# Reshaping a minibinder against an acyl-homoserine-lactone synthase

Our target is an acyl-homoserine-lactone synthase from the Roseobacteraceae, a member of the enzyme family that makes bacterial quorum-sensing signals. The site has two parts: a loop on the target, and a neighboring, largely hydrophobic surface formed by its strands.

The target sequence: MIRFLKSSDLQQHHVLRKTMFQDRAFQFSTRLQWDVEVNDEGEELDEYDSLDPVYVIVQSENGQHQGSMRLLPTIGRTMVNDHFSDVTGGIIFRSRLMWECSRFCVSKAGNRKTAPKLLAAGGKFLQEFGIQNLIGVFDQKMERVYRVLRTSPFVVGQKTYGAETIGVGLWQFNEDVYSELLKLANMSQMEMELFFANSKFEKKQLATAV

The starting design, a minibinder of 73 residues: MRILRIRVQEPEGIVTLYVYVRGGKPLFILVQTPEGEIIVLNVEGKSDEEILKLIRENGSDPEKNAIAIEDLN

In silico complex, binder last:
């Protein structure tokens, strides 16, 4: 099952919310040892979660998180612009047609289809709202995910910090790429349309984010 | 990857182009408007003439109005 939820609507989904932020803590703090904060309940949140982002979520039938990513409009605050301008050579990315993707997370409760489903759902969001581009920070592990799924971005910059290389990637929406992602996810366009409609995601919710 | 920054004086203000080049061929161009908005152009496989036409359609004429060209590498 795929859900499209504003942060404000995620509060109604208590198990989903908790397991999503706990899975983020496992991925970004425990496994990747990023400099992130984890609260007393084992949840990873940052300042951008308070900006009412859109979450794209793959969940089980009983509401357990299997994977997610976070979407923010570039006309507001983003991680790329706030913290990674040194990676982009000082370029500030701002456009009404460009959103940031961050916190791409696949749970242990996920499977081989979780990443393709998340990327296909990202494509649905861009298609639905006429968004032309995603921008995002990625590491070497995510670079492999994008390469395997044939969704490698234009790399707008990268910088090496010791053993880590951090890049900023730029994706352009493409109907053929979206169709291939649906195939990799073993989904039809009709199925994705139904998941989007059933999320009851209203256009007016984006007006406060744009 | 080589990045060229081209500043172009237009009536509305400075338009800045970031041309990403690999193997001597442009791949994509960021068109930054005077207001700071980024427009992304995929130009892989296009001729110089096609690329200039696309940039003009997006509000800039670097052939006529460029005032600076810098290699950022």
């Amino acid at each position: 099952m795929i859900r499209f939820l504003k942060s404000s609507d995620l509060q109604q989904h208590h198990v989903l919310r908790k397991t999503m932020f706990q899975d983020r803590a496992f991925q970004f703090s425990t496994r990747l040892q990023w400099d992130v904060e984890v609260n007393d309940e084992g949840e990873e949140l940052d300042e951008y979660d308070s900006l009412d982002p859109v979450y794209v979520i793959v969940q089980s039938e009983n509401g357990q998180h299997q994977g997610s990513m976070r979407l923010l409009p570039t006309i507001g605050r983003t991680m790329v612009n706030d913290h990674f301008s040194d990676v982009t050579g000082g370029i500030i990315f701002r456009s009404r047609l460009m959103w940031e993707c961050s916190r791409f997370c696949v749970s242990k409760a996920g499977n081989r289809k979780t990443a393709p489903k998340l990327l296909a759902a990202g494509g649905k969001f861009l298609q639905e709202f006429g968004i032309q581009n995603l921008i995002g920070v990625f590491d070497q592990k995510m670079e492999r995910v994008y390469r395997v799924l044939r969704t490698s971005p234009f790399v707008v910059g990268q910088k090496t910090y010791g053993a880590e290389t951090i890049g900023v990637g730029l994706w352009q929406f493409n109907e053929d790429v979206y169709s291939e992602l649906l195939k990799l996810a073993n989904m039809s366009q009709m199925e994705m349309e139904l998941f989007f409609a059933n999320s009851k995601f209203e256009k007016k919710q984006l007006a406060t984010a744009v | 990857m080589r990045i060229l920054r081209i500043r172009v004086q237009e009536p509305e203000g400075i338009v800045t182009l970031y041309v990403y080049v690999r193997g001597g061929k442009p791949l994509f161009i960021l068109v930054q408007t005077p207001e700071g908005e980024i427009i992304v152009l995929n130009v892989e496989g296009k001729s110089d003439e096609e690329i200039l036409k696309l940039i003009r359609e997006n509000g800039s004429d670097p052939e006529k109005n460029a005032i600076a060209i810098e290699d950022l590498n």

None of these binders was made or assayed; every structure and outcome here was computed.

At the start, the binder presented a row of strands to the site. Its Tyr18 and Leu30 leaned on the target's Ile91, with Leu30 also reaching Phe93. Binder Tyr20 lay against target Val156 and hydrogen-bonded to its backbone, while binder Phe28 covered Phe154 and Val156.

Along the next binder strand, Glu37 hydrogen-bonded to the target's Ser95, and Ile38 made a backbone-to-backbone hydrogen bond with Arg94 while touching Phe93 and Met98. Binder Val40 met the target's Asn133 and Leu170, and binder Asn42 met Phe154. Every swap that follows was made in the binder and judged against the best design so far.

## E35D

The first variant, E35D, left predicted affinity about where it was. This swap shortened an acidic side chain in a binder loop by one carbon and kept its charge. Neither glutamate nor aspartate had a lasting contact with the target, so there was little to gain or lose. The starting design stayed.

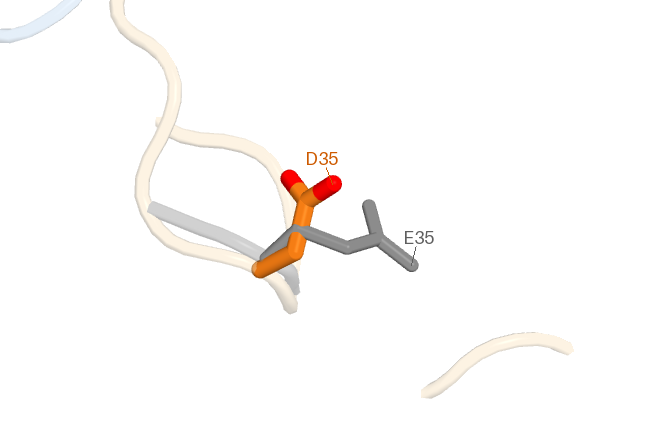
The E35D swap, with no target residue near enough to draw; in the close-ups, old side chains are gray, new ones orange and target residues blue. These views use one predicted model apiece and draw its polar contacts as dashes; the text follows the consensus of the predictions, so the two can differ.

## Y20V, F28E and E37W

With Y20V, F28E and E37W together, the variant scored far below the starting design and was dropped. The model could not place it reliably, so we can reason only from the old contacts.

Valine could not supply Tyr20's side-chain hydrogen bond, glutamate put a charge where Phe28 had met the target's hydrophobic Phe154 and Val156, and tryptophan replaced the partner of target Ser95. This variant alone could not tell us which mattered.

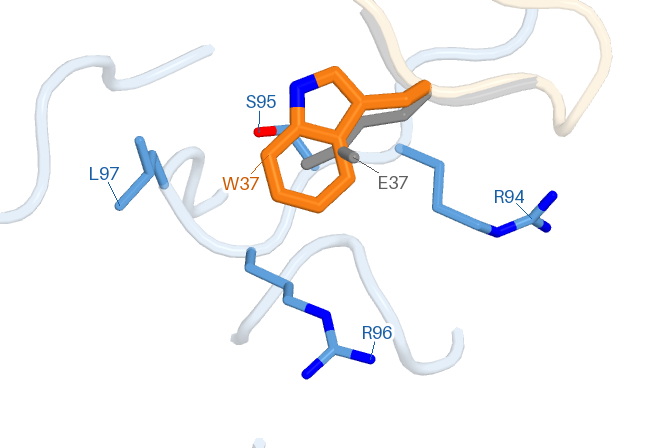
E37W beside target Arg94, Ser95, Arg96 and Leu97, with the variant superimposed on the earlier design's pose.

## Y20S

Y20S on its own made the binder less likely to bind, by the model. Tyrosine had reached the target's Val156 with both its ring and its hydroxyl, whereas serine held no persistent contact. Farther off, binder Leu30 lost target Phe93, and binder Glu37 lost its hydrogen bond to Ser95.

Serine has a hydroxyl too, but probably too close to the backbone to span the gap. Tyr20 was kept.

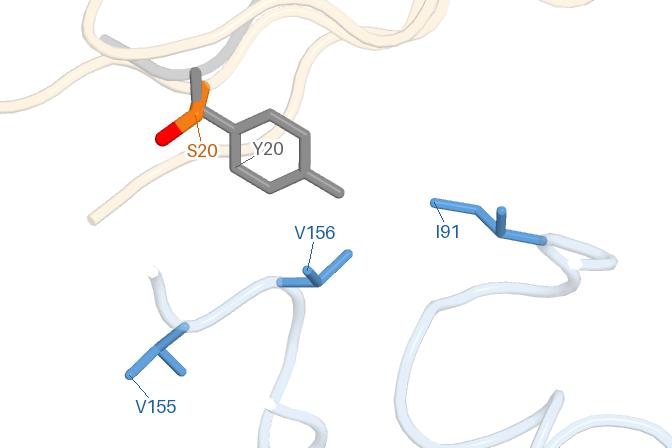
Y20S, shown with target Ile91, Val155 and Val156.

## Y20E

Predicted affinity was much lower with Y20E. The glutamate only grazed the target's Val155, and both the packing and the hydrogen bond at Val156 disappeared. Binder Met1 picked up Val155, but Glu37 lost its bond to target Ser95 and Ile38 slipped off Phe93.

A carboxylate beside valines is costly to strip of water and cannot imitate an aromatic face, which may explain the drop. Again we kept the starting design.

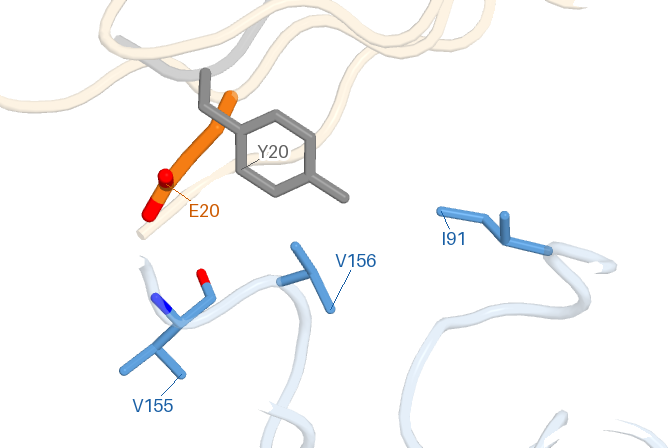
Y20E next to the target's Ile91, Val155 and Val156.

## Y20D, F28I and L30A

The combination of Y20D, F28I and L30A scored far below the starting design and was not retained. No dependable bound structure emerged.

The three original side chains had together covered the target's Ile91, Phe93, Phe154 and Val156. Now one was short and charged, and the other two were smaller. Losing that much hydrophobic cover is a plausible cause, though we cannot divide the blame.

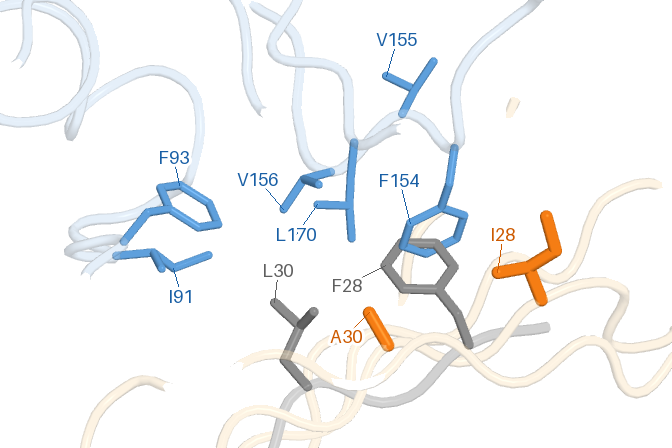
F28I and L30A with target Ile91, Phe93, Phe154, Val155, Val156 and Leu170.

## F28P, L30Y and Q32V

A variant carrying F28P, L30Y and Q32V was far less likely to bind, by the model, and was also discarded. Its position on the target was uncertain.

All three swaps fell in one binder strand. Proline lacks the backbone NH used in sheet pairing, and tyrosine may have crowded the space Leu30 occupied against the target's Ile91 and Phe93. Gln32 had only brushed target Ile92. Damage to the strand or its fit was possible, but no swap was isolated.

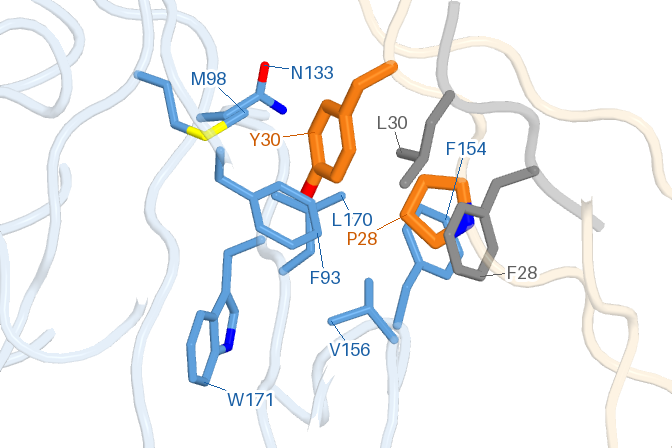
L30Y and F28P, overlaid on the earlier design's pose, among target Phe93, Met98, Asn133, Phe154, Val156, Leu170 and Trp171.

## F28L

F28L gave a higher predicted affinity and became the best design so far. Leucine kept the contact with the target's Phe154 but let go of Val156. Around it, binder Met1, Tyr20 and Leu27 all gained contact with Phe154, while binder Asn42 left that ring and Ile38 left target Phe93.

So a smaller side chain came with more neighbors around Phe154. One reading is that leucine stayed hydrophobic while making room for the target's ring to nestle in.

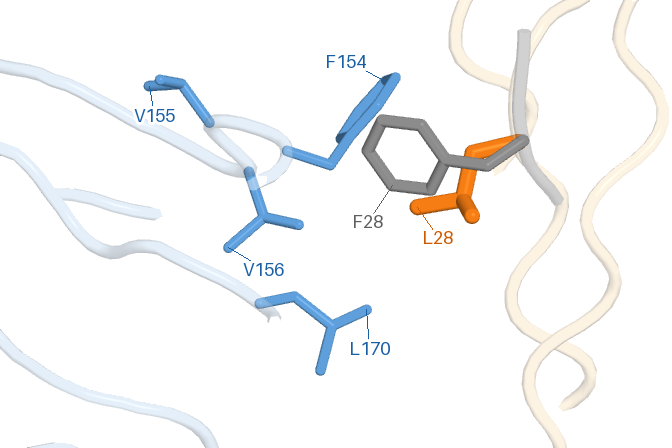
F28L facing target Phe154, Val155, Val156 and Leu170.

## V21A, E35D and D71P

Adding V21A, E35D and D71P produced a variant that scored above the F28L design, and all three swaps were carried forward. In the binder loop, Asp35 now made a backbone hydrogen bond with the target's Arg94. Strand positions 21 and 71 had no sustained target contact before or after.

It is tempting to credit the new bond, but E35D alone had made no clear difference in the starting design. The other swaps might have adjusted the binder's shape; the contacts did not settle the question.

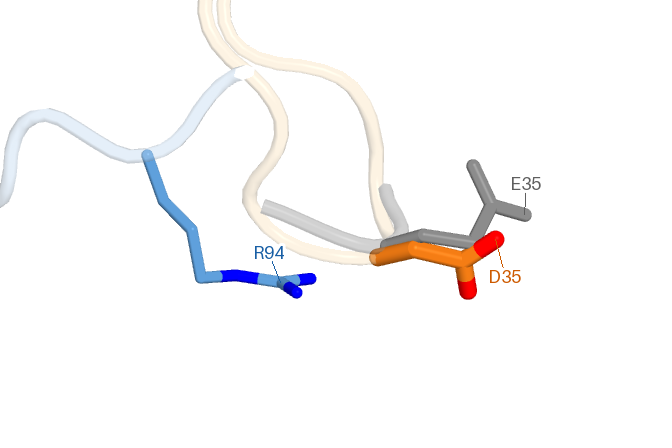
E35D and the target's Arg94.

## I29V, D35E and I55L

I29V, D35E and I55L together scored about level with the best design so far, which stayed in place. Position 29, in a strand, and position 55, in the helix, exchanged similar hydrophobic residues without engaging the target. Glu35 gave up the backbone hydrogen bond and just skimmed target Arg94, a hint that this bond was dispensable.

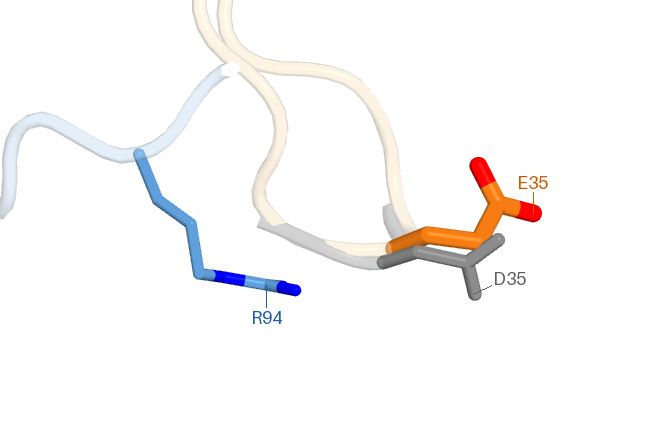
D35E near target Arg94.

## V15T

Predicted affinity was essentially unchanged by V15T. Threonine has nearly the shape of valine, and both suit a strand. Neither made regular contact with the target, so the new hydroxyl had no evident partner there. Val15 remained.

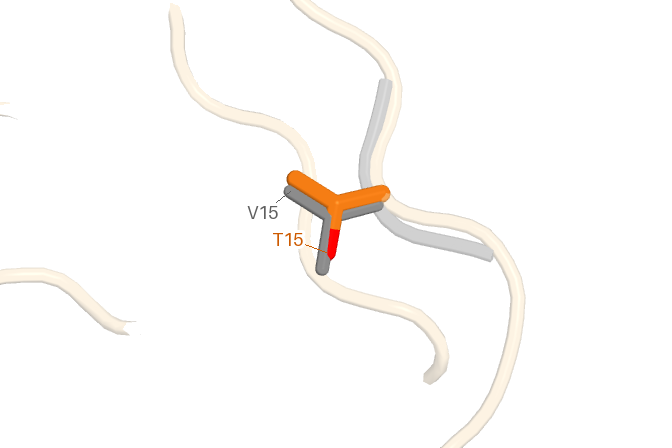
V15T, with no target residue close enough to appear.

## Y20M

The Y20M variant scored below the best design so far and was set aside. Methionine still rested on the target's Phe154 and Val156, as tyrosine had, but the hydrogen bond to the Val156 backbone was gone. Binder Met1 gained Val156, and binder Ile38 gained a backbone hydrogen bond to Ser95, without making up the difference.

Hydrophobic contact alone apparently fell short. The missing hydroxyl, the missing rigid ring, or both could be responsible.

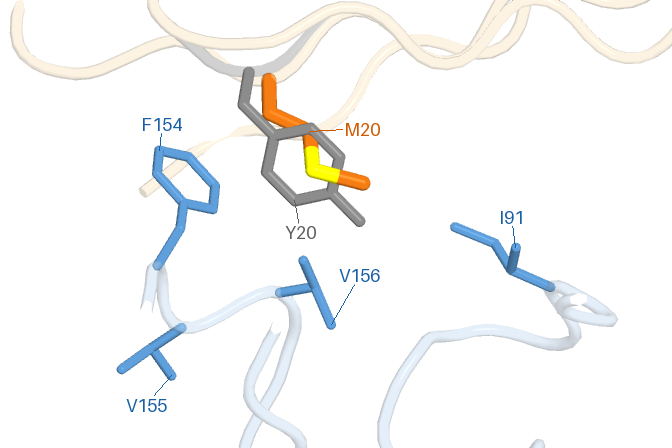
Y20M alongside target Ile91, Phe154, Val155 and Val156.

## E37W

With E37W alone, the binder was about as likely to bind as before, by the model. In the best design so far, Glu37 touched the target's Ser95 and formed a salt bridge with Arg96. Tryptophan lost the bridge but spread across target Ile75, Arg94, Ser95 and Arg96, perhaps an even trade.

Glu37 stayed. The result suggested that the earlier triple containing E37W had suffered mainly from Y20V, F28E or both, although the background had since changed.

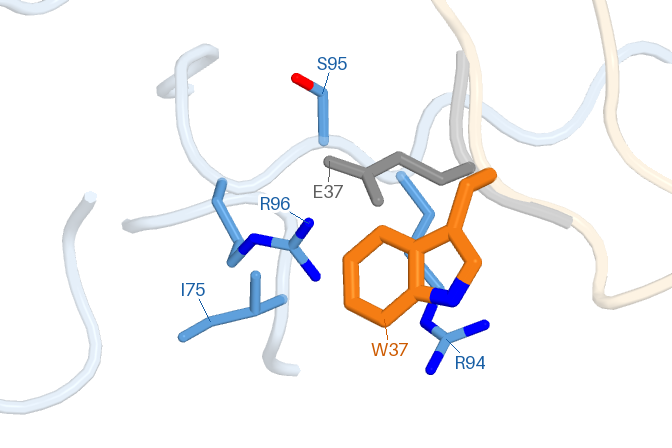
E37W against target Ile75, Arg94, Ser95 and Arg96.

## D35E

D35E by itself brought no clear change in predicted affinity, and Asp35 was retained. The backbone hydrogen bond to target Arg94 vanished, and glutamate found no stable replacement.

This isolated position 35. The earlier gain therefore probably came from V21A, D71P or their combination, by a route the contacts did not reveal.

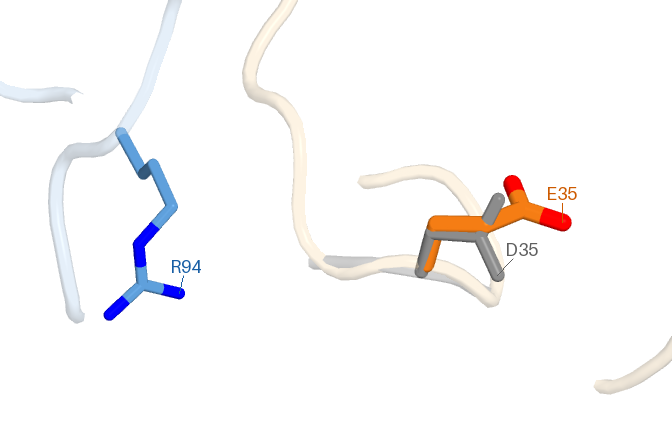
D35E, drawn with target Arg94.

## Y20N

Y20N left the binder far less likely to bind, by the model, and was rejected. Asparagine still touched the target's Phe154, but lost both the contact with Val156 and the bond to its backbone. An amide can make hydrogen bonds, yet this one was probably too short and too polar for the spot. No replacement tried had offered tyrosine's combination of a hydrophobic body and a distant hydroxyl.

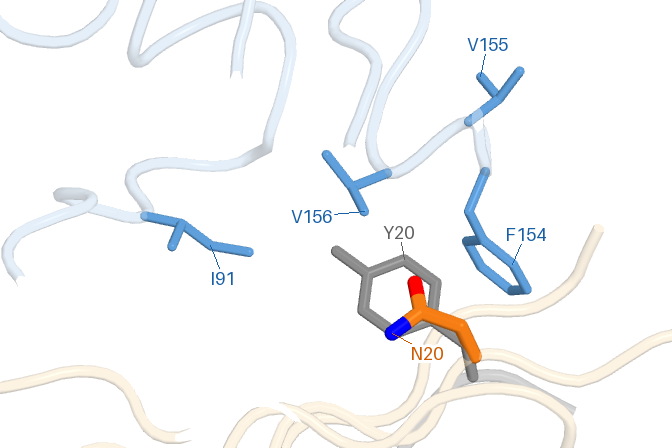
Y20N with the target's Ile91, Phe154, Val155 and Val156.

## E37M

For E37M, predicted affinity was comparable to that of the best design so far, so Glu37 remained. Methionine exchanged the Ser95 contact and Arg96 salt bridge for contacts with the target's Ile75 and Arg94, and binder Ile38 regained target Phe93. As with tryptophan, added packing seemed to offset the lost charge pair.

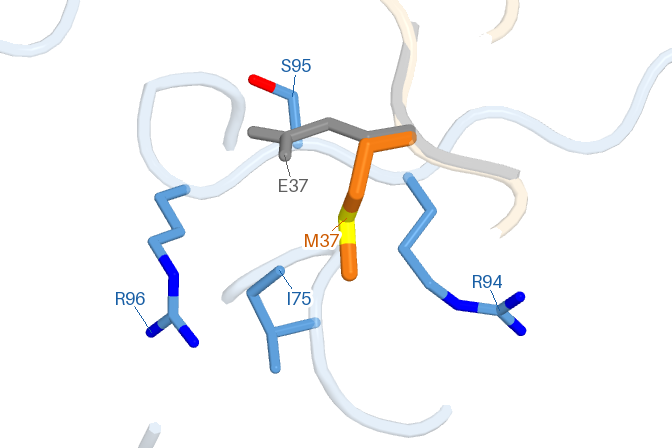
E37M beside target Ile75, Arg94, Ser95 and Arg96.

## What this target wants from a binder

The best design overall carried V21A, F28L, E35D and D71P. Its predicted affinity was far higher than that of the start, and its interface was modelled with confidence.

The final sequence: MRILRIRVQEPEGIVTLYVYARGGKPLLILVQTPDGEIIVLNVEGKSDEEILKLIRENGSDPEKNAIAIEPLN

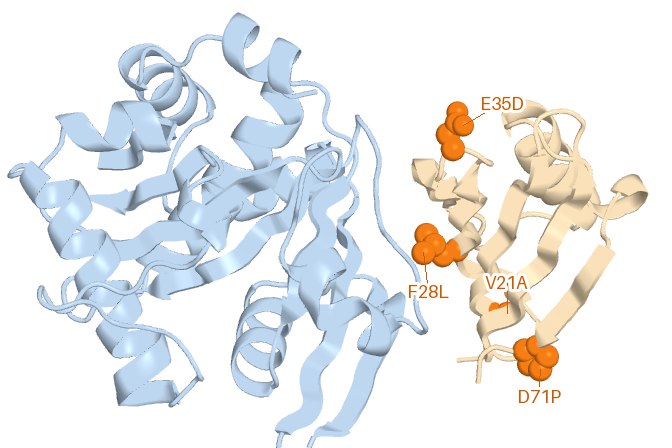
The whole final complex, with the target in pale blue, the binder in pale orange and the side chains that differ from the start as orange spheres.

The predictions favored a hydrophobic cluster around the target's Phe154, built from binder Met1, Tyr20, Leu27 and Leu28. Position 20 wanted tyrosine, lying against Phe154 and Val156 and bonding to the Val156 backbone. Position 28 preferred leucine to phenylalanine, and in the final model that leucine also reached target Leu170.

The rest of the modelled interface rested on binder Tyr18 against target Ile91, Leu30 against Phe93, Val40 against Asn133 and Leu170, and the backbone bond from Ile38 to Arg94. None of these was varied alone, so their ideal side chains remain open. Position 37 accepted glutamate, tryptophan or methionine, and position 35 took either acid. Ala21 and Pro71 were worth keeping together, though they had no steady hold on the target.

Above all, the predictions argued against small, polar or charged replacements for Tyr20, and even methionine fell short there. They also disfavored combinations that stripped several central hydrophobic side chains or placed a charge or proline at position 28.